# Side-chain changes in a minibinder against the hydrogenase assembly chaperone HypC/HupF

Target, bacterial HypC/HupF: MTKVMCLAVPVRVISKEGDAAETEIAGVRRLVSIALTPEVKVGDYVLLHTGYAIGIVDEAEAKETLKLLEEITNLSEAHR

Starting binder, 68 residues: MKEERIKIYLKILSEIHEKFEQKFEKLLEKAEKGEISKEEALIAIQEAFINYYREERKVLKKILKELQ

The two are predicted to dock like this:
């Protein structure tokens, strides 16, 4: 595990089958376990820890977070 | 000064993450020992993670403000 700061970033569920779900953030897809959150639906935003979806985040809150991170990234690159 | 404030906020993010990891590990340990049920541990972990996420977001907003 890297010592680089780990952020709790919501990822969108794009498909599910059984106890597994495919999630996506910024074009990167990751297969995760939804065994702890079986109520997850396609389109939900979830928080991941150790390969598991732990919690479901409100969509508006999740989109705000993703926009915030995008703005920080853009401004950090512009300052460089 | 701006760089120093951003450094402080990044350190706070790291501390928030570390506090969550410690709480996550303690809740798992309590469940393994039978001090709380597995269901109780999951609920507490979910609450702790949501709280961590919201604290993280508050700090990220401060970082954005410094960059603007």
């Amino acid at each position: 595990m890297t010592k680089v700061m780990c952020l709790a970033v919501p990822v969108r569920v794009i498909s599910k089958e059984g106890d597994a779900a495919e999630t996506e953030i910024a074009g990167v897809r990751r297969l995760v376990s939804i065994a702890l959150t079986p109520e997850v639906k396609v389109g939900d935003y979830v928080l991941l820890h150790t390969g598991y979806a732990i919690g479901i985040v409100d969509e508006a809150e999740a989109k705000e977070t993703l926009k915030l991170l995008e703005e920080i990234t853009n401004l950090s690159e512009a300052h460089r | 000064m701006k760089e120093e404030r951003i450094k402080i906020y990044l350190k706070i993010l790291s501390e928030i993450h570390e506090k969550f990891e410690q709480k996550f590990e303690k809740l798992l340990e309590k469940a393994e020992k039978g001090e709380i049920s597995k269901e109780e541990a999951l609920i507490a972990i979910q609450e702790a993670f949501i709280n961590y996420y919201r604290e993280e977001r508050k700090v990220l907003k401060k970082i954005l403000k410094e960059l603007q």

The site on the target combined a loop (Cys6, Leu7, Ala8, Pro10), a largely nonpolar patch of strands (Leu47, His49, Ile54, Val57) and a helix that ran from acidic Glu61 and Glu64 to hydrophobic Leu68, Leu69, Ile72 and Leu75. The binder's second helix lay across all three, while its first helix reached Cys6 and His49.

All structures and binding effects here were computed, not measured, and may be mistaken. Each trial was compared with the parent sequence, the best design up to that point, and its changes were carried forward only where stated.

## Trial 1: Glu56Gly and Leu60Met

Binder Glu56 lay against target Leu7 and Ala8 and hydrogen-bonded to the Ala8 backbone, while binder Leu60 met target Leu69 and Ile72. Together, Glu56Gly and Leu60Met were predicted to be strongly unfavorable for binding. No reliable bound arrangement emerged. Glycine removed the hydrogen-bonding side chain and may have loosened the helix, although this trial could not separate the two changes.

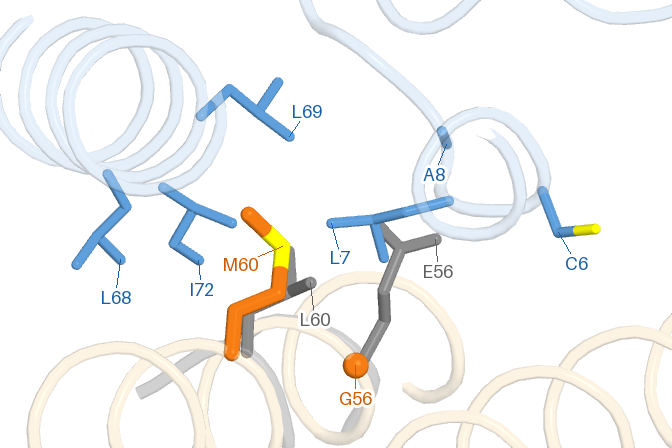
Glu56Gly and Leu60Met near target Leu7, Ala8, Leu69 and Ile72, with old side chains gray, new ones orange and target residues blue. Only one of the repeated predictions is pictured each time, with dashes for its possible hydrogen bonds; some don't hold up in repeat predictions, and the text doesn't count them.

## Trial 2: Phe20Tyr and Ile45Glu

Binder Phe20 rested on target His49, and binder Ile45 grazed target Ile54. The sequence containing Phe20Tyr and Ile45Glu was predicted to bind far more loosely. Its position on the target was uncertain. Both changes brought polar groups toward the strands, where shedding water may have been costly.

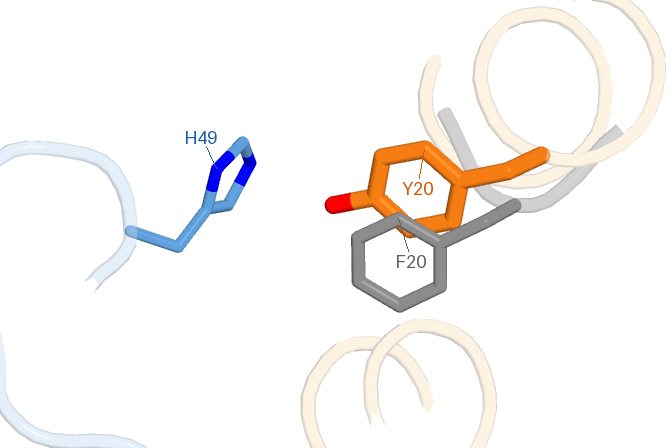
Phe20Tyr beside target His49.

## Trial 3: Leu13Phe and Glu21Asn

On the binder's first helix, Leu13 and Glu21 made glancing contact with target Leu7 and His49, respectively. Against the target, the variant with Leu13Phe and Glu21Asn was predicted to perform far worse than the parent sequence. It gave no dependable model of the complex, and the slight original contacts did not explain so large a loss.

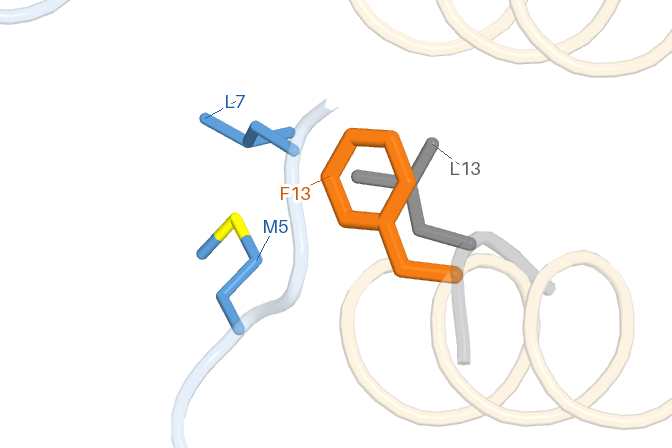
Leu13Phe near target Met5 and Leu7.

## Trial 4: Phe49Val and Arg54Lys

Binder Phe49 sat among target Ala8, Leu47, Leu48, His49 and Ile54, and binder Arg54 formed a salt bridge with target Glu61. Phe49Val with Arg54Lys was computed to be highly unfavorable for binding.

Val49 touched target Leu47, Ile54 and Gly55, but Lys54 found no lasting partner. Although the first helix gained contacts, binder Gln46 lost its hydrogen bond to the backbone of target Ile54. The lost salt bridge or the short, β-branched valine, which suits helices poorly, could have been responsible.

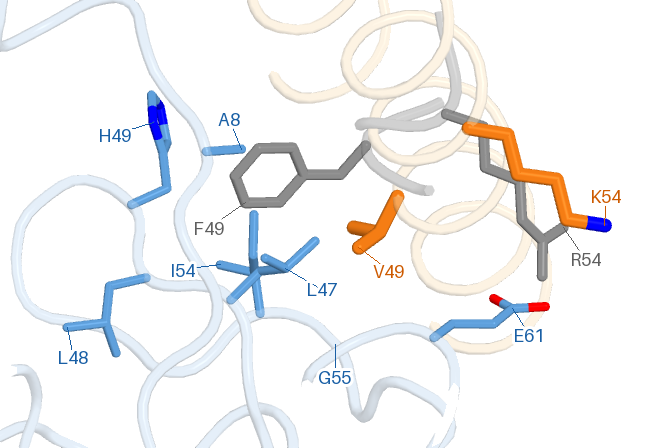
Phe49Val and Arg54Lys with target Leu47, His49, Ile54, Gly55 and Glu61.

## Trial 5: Leu60Met

Leu60Met was now made alone, where the binder faced Leu69 and Ile72 of the target helix. The sequence containing it was predicted to bind more loosely. Methionine kept both neighbors and also reached target Leu68, but ordering its flexible chain may have cost more than that contact returned. The milder loss than in trial 1 suggested that Glu56Gly had contributed there.

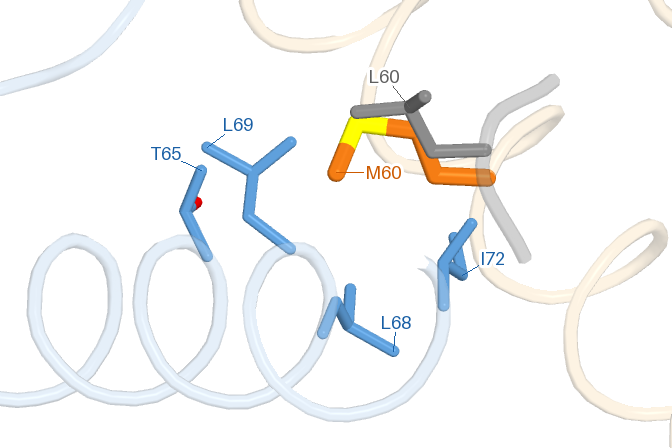
Leu60Met against target Leu68, Leu69 and Ile72.

## Trial 6: Leu64Tyr

One turn farther along, binder Leu64 lay against target Glu71 and Ile72. The Leu64Tyr variant was expected to perform much worse than the parent sequence. Tyrosine additionally reached target Leu68 and Leu75, while binder Arg57 lost its hydrogen bond to the backbone of target Glu61. The larger ring perhaps disturbed the seating of one helix on the other.

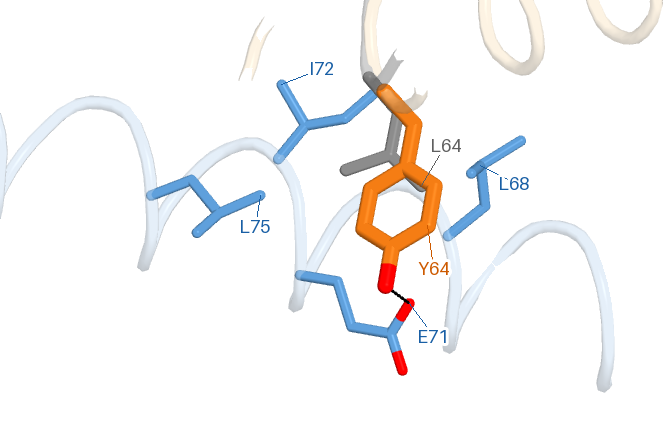
Leu64Tyr among target Leu68, Glu71, Ile72 and Leu75.

## Trial 7: Leu10Tyr

Leu10, on the binder's first helix, had no persistent contact with the target. Leu10Tyr was predicted to be roughly neutral for binding. The ring only brushed target Ile72, probably too lightly to matter. Binder Arg57 again lost its bond to the target Glu61 backbone, so that loss alone was unlikely to explain trial 6.

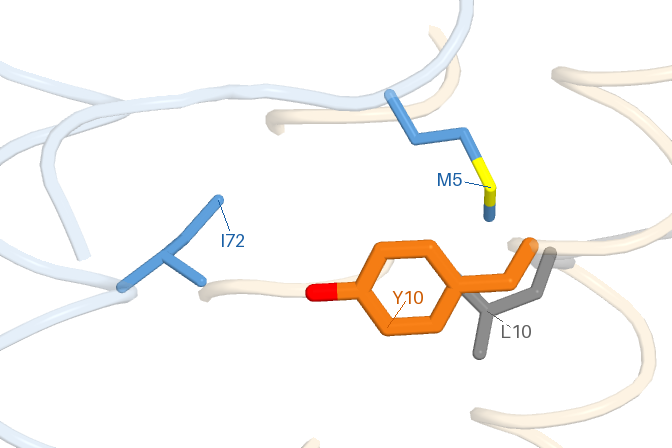
Leu10Tyr near target Met5 and Ile72.

## Trial 8: Glu56Leu

Glu56Leu placed a hydrocarbon where the binder's carboxylate had met target Leu7 and the Ala8 backbone. The resulting sequence was predicted to bind far more loosely. It could not be placed on the target with confidence. Like glycine, leucine has no side-chain acceptor for a backbone NH, and since leucine favors helices, the missing hydrogen bond seemed the likelier common cause.

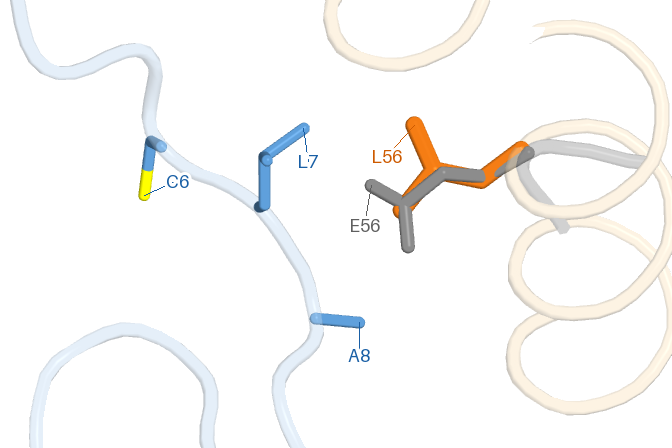
Glu56Leu beside target Cys6, Leu7 and Ala8.

## Trial 9: Phe20Tyr

Made alone, Phe20Tyr added a hydroxyl to the binder ring that rested on target His49. In the prediction, this variant performed far worse against the target than the parent sequence. No well-defined complex resulted. The hydroxyl may have lacked room or a hydrogen-bond partner. This change was sufficient to account for trial 2, leaving the effect of Ile45Glu unknown.

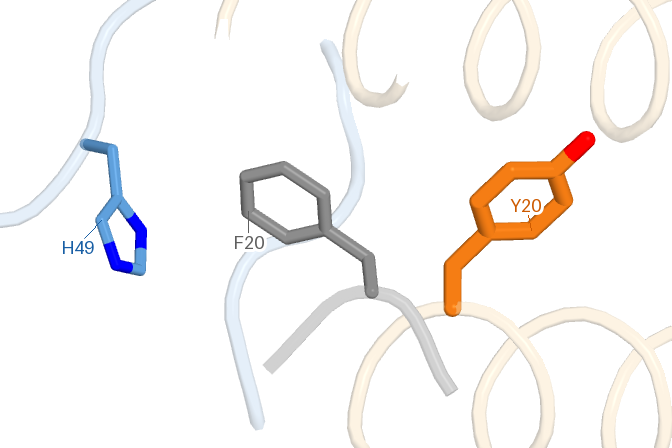
Phe20Tyr and target His49.

## Trial 10: Arg57Pro

Binder Arg57 formed salt bridges with target Glu61 and Glu64, bonded to the Glu61 backbone and lay along Thr65 and Leu68. Arg57Pro was computed to be very unfavorable for binding. The bound geometry was unresolved. Proline removed the charge that complemented this acidic patch and, lacking a backbone NH, probably disrupted the second helix as well.

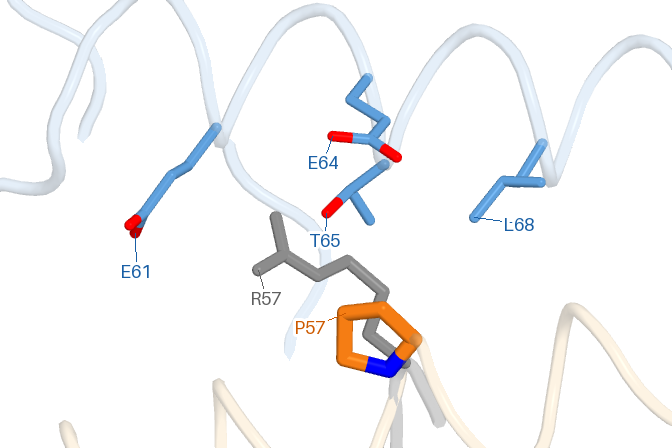
Arg57Pro opposite target Glu61, Glu64, Thr65 and Leu68.

## Trial 11: Phe49Pro and Ile50Asn

Binder Phe49 spanned target Ala8 and the strands, while its neighbor Ile50 skimmed target Leu47, Ile56 and Val57. The sequence containing Phe49Pro and Ile50Asn was modelled as binding much more loosely.

Pro49 touched only target Gly55, and Asn50 hydrogen-bonded to the backbone of target Asp58. Binder Phe20 gained target Leu47 and Ile54, whereas binder His17 and Gln46 lost target Cys6 and Ile54, respectively. The binder appeared to have shifted, plausibly through helix distortion and the loss of nonpolar surface.

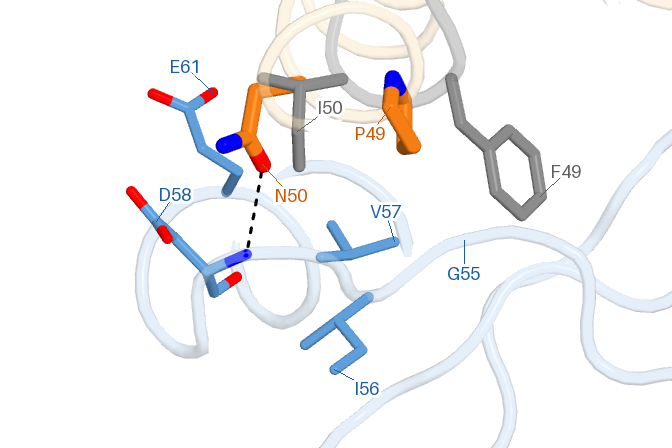
Phe49Pro and Ile50Asn near target Gly55, Ile56, Val57 and Asp58, with the old binder laid onto the new pose.

## Trial 12: Ile45Tyr

Binder Ile45 lay just within reach of target Ile54. Against the target, the Ile45Tyr variant was predicted to perform about on par with the parent sequence. Tyrosine met target His49 and Ile54 and hydrogen-bonded to His49. Binder Arg57 gained a bond to target Thr65, but both it and Tyr53 lost theirs to the target Glu61 backbone. Gains and losses may have cancelled.

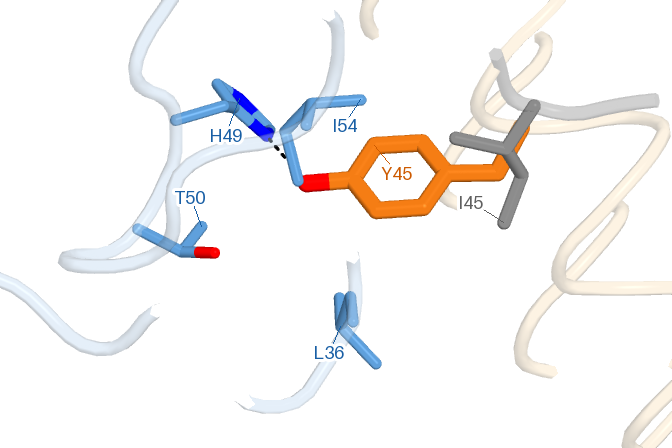
Ile45Tyr with target Leu36, His49, Thr50 and Ile54.

## Trial 13: Tyr53Asn

Binder Tyr53 sat where the target's loop, strands and helix converged, touching Ala8, Pro10, Leu47 and Val57 and hydrogen-bonding to Thr65 and the Glu61 backbone. Tyr53Asn was predicted to be unfavorable for binding. Asparagine retained target Leu47 and bonded to the Ala8 backbone, but this small polar residue probably left much of the pocket empty.

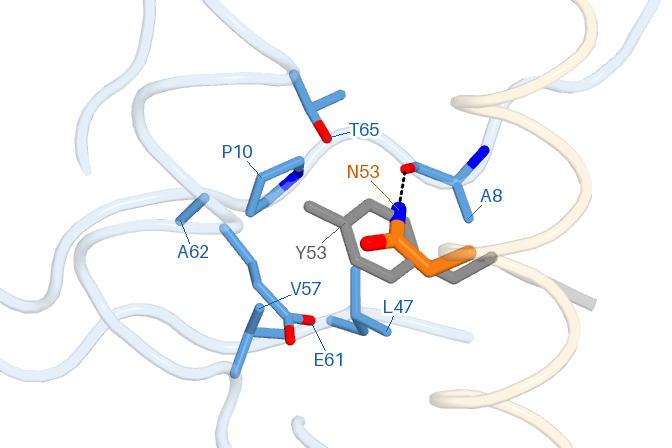
Tyr53Asn among target Ala8, Pro10, Leu47, Val57 and Thr65.

## Trial 14: Phe49Leu

Phe49Leu replaced the binder ring that touched target Ala8, Leu47, Leu48, His49 and Ile54. The sequence containing it was predicted to bind more tightly and became the parent sequence.

Leucine retained only target Leu47 and Ile54, while binder Phe24 gained target Thr50. A compact, helix-favoring hydrophobic residue may have let the binder settle better on the strands. Unlike the valine and proline variants, this one preserved the hydrogen bond from binder Gln46 to the target backbone.

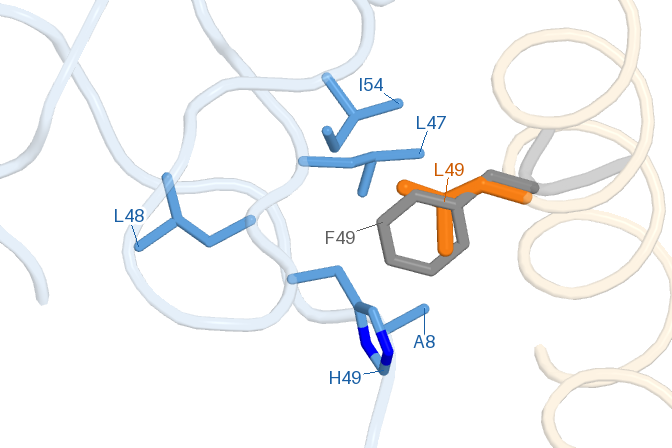
Phe49Leu against target Ala8, Leu47, His49 and Ile54.

## Trial 15: Lys2Arg and Glu56Asp

Binder Lys2 had no regular partner on the target, whereas binder Glu56 engaged target Leu7 and Ala8. The variant with Lys2Arg and Glu56Asp was computed to perform better than the parent sequence, and both changes were carried forward.

Asp56 kept the contact with target Leu7 and the bond to the Ala8 backbone. Binder Leu13 now rested on Leu7 too, and Arg2 grazed target His79. The shorter carboxylate side chain may have drawn the loop closer, although neither change was tested alone.

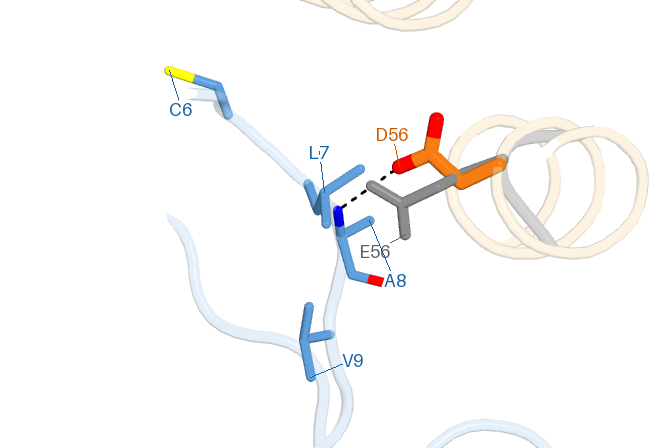
Glu56Asp beside target Cys6, Leu7, Ala8 and Val9.

## Trial 16: Phe24Tyr and Tyr53Phe

Binder Phe24 leaned on target His49, and binder Tyr53 filled the pocket beside target Pro10 and Leu47, hydrogen-bonding to Glu61 and Thr65. Phe24Tyr with Tyr53Phe was predicted to be favorable for binding, and both entered the parent sequence.

Tyr24 stayed on His49. Phe53 gave up the hydrogen bonds but nestled among target Pro10, Leu47, Val57, Glu61, Ala62 and Thr65, and binder Arg57 and Leu60 gained contact with the target helix. The ring thus seemed to matter more than its hydroxyl, though the gain could not be assigned to either change.

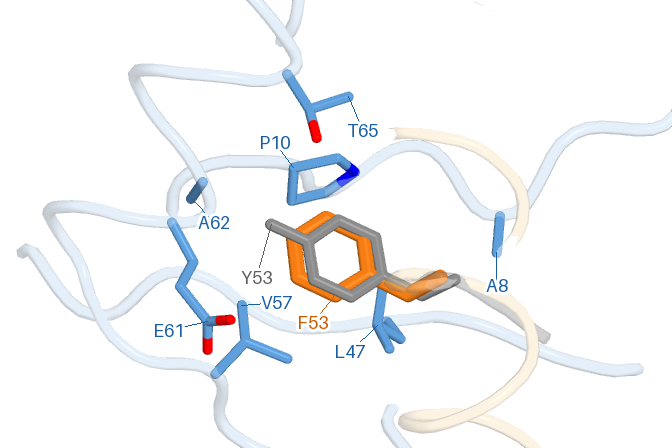
Tyr53Phe among target Pro10, Leu47, Val57, Glu61, Ala62 and Thr65.

## Trial 17: Phe53Asp

Phe53Asp replaced the binder ring lodged between target Pro10, Leu47, Val57 and the helix. The sequence containing it was expected to bind far more loosely. Aspartate touched only Leu47, the first helix's contacts rearranged, and binder Tyr52 lost its bond to the target Cys6 backbone. A negative charge in a largely nonpolar pocket near target Glu61 probably compounded the loss of bulk.

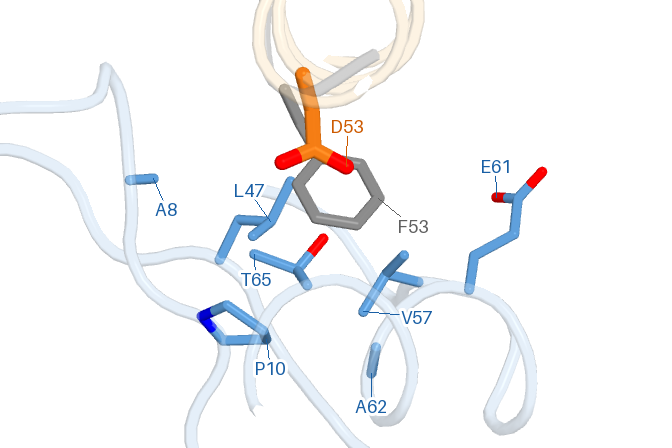
Phe53Asp with target Pro10, Leu47, Val57 and Glu61.

## Trial 18: Leu49Trp and Ile50Asn

Binder Leu49 met target Leu47 and Ile54, and binder Ile50 lightly touched target Leu47, Ile56 and Val57. Against the target, the variant with Leu49Trp and Ile50Asn was predicted to perform far worse than the parent sequence.

Tryptophan spread over the strands and bonded to the Ile54 backbone, while Asn50 made no stable contact. Binder Phe53 lost target Leu47 and Ala62, suggesting that the indole had crowded it. However, Ile50Asn, also present in trial 11, could have contributed to both losses.

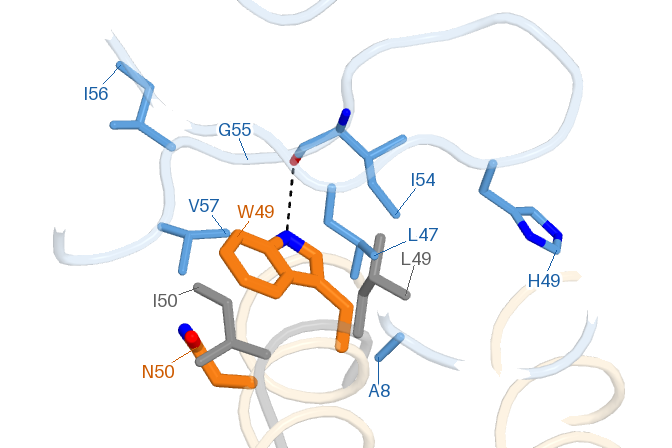
Leu49Trp and Ile50Asn over target Leu47, Ile54, Gly55, Ile56 and Val57.

## Trial 19: Phe20Gln and Ile63Trp

Binder Phe20 and Ile63 lay against target His49 and Ile72, respectively. Phe20Gln with Ile63Trp was computed to be strongly unfavorable for binding. Gln20 no longer held His49, while Trp63 still met only Ile72. Given the result with Phe20Tyr, losing the nonpolar ring was a plausible cause, although tryptophan's bulk could not be excluded.

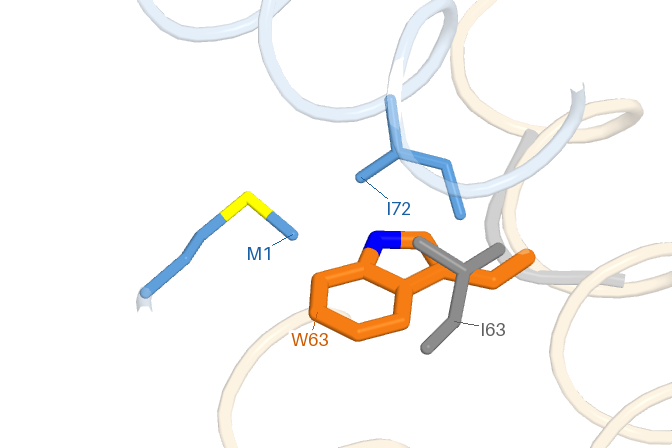
Ile63Trp near target Met1 and Ile72.

## The resulting design

The best design came from trial 16 and carried Lys2Arg, Phe24Tyr, Phe49Leu, Tyr53Phe and Glu56Asp. It was predicted to bind far better than the starting sequence, with a confidently modelled interface.

Final binder: MREERIKIYLKILSEIHEKFEQKYEKLLEKAEKGEISKEEALIAIQEALINYFREDRKVLKKILKELQ

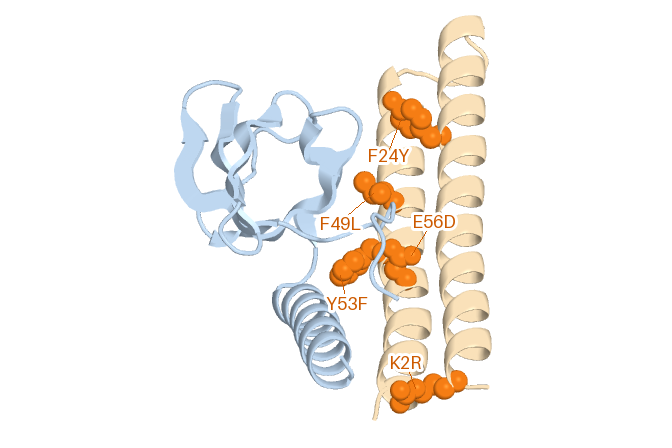
The whole final complex, with the target pale blue, the binder pale orange and side chains that differ from the start as orange spheres.

## What the predictions favored

At the center of the interface, the predictions favored hydrophobic binder residues of fitting size: leucine at 49 on target Leu47 and Ile54, and an aromatic ring at 53, phenylalanine in the best design. Target His49 was best served by retaining binder Phe20, and the hydrophobic end of the target helix by retaining binder Leu60 and Leu64.

Polar anchors surrounded this core. The best design had a carboxylate at 56 for the target Ala8 backbone, Gln46 and Tyr52 for the backbones of target Ile54 and Cys6, and positive Arg54, Arg57 and Lys61 opposite target Glu61 and Glu64.

The predictions argued against proline in the second helix, polar groups at 20, small polar or acidic residues at 53, and loss of the hydrogen-bond acceptor at 56. Tyrosine at 10 or 45 was tolerated without benefit, and variants with longer or bulkier residues at 49, 60 or 64 fared worse despite touching more of the target. The predictions favored side chains that fitted their own place while leaving their neighbors seated.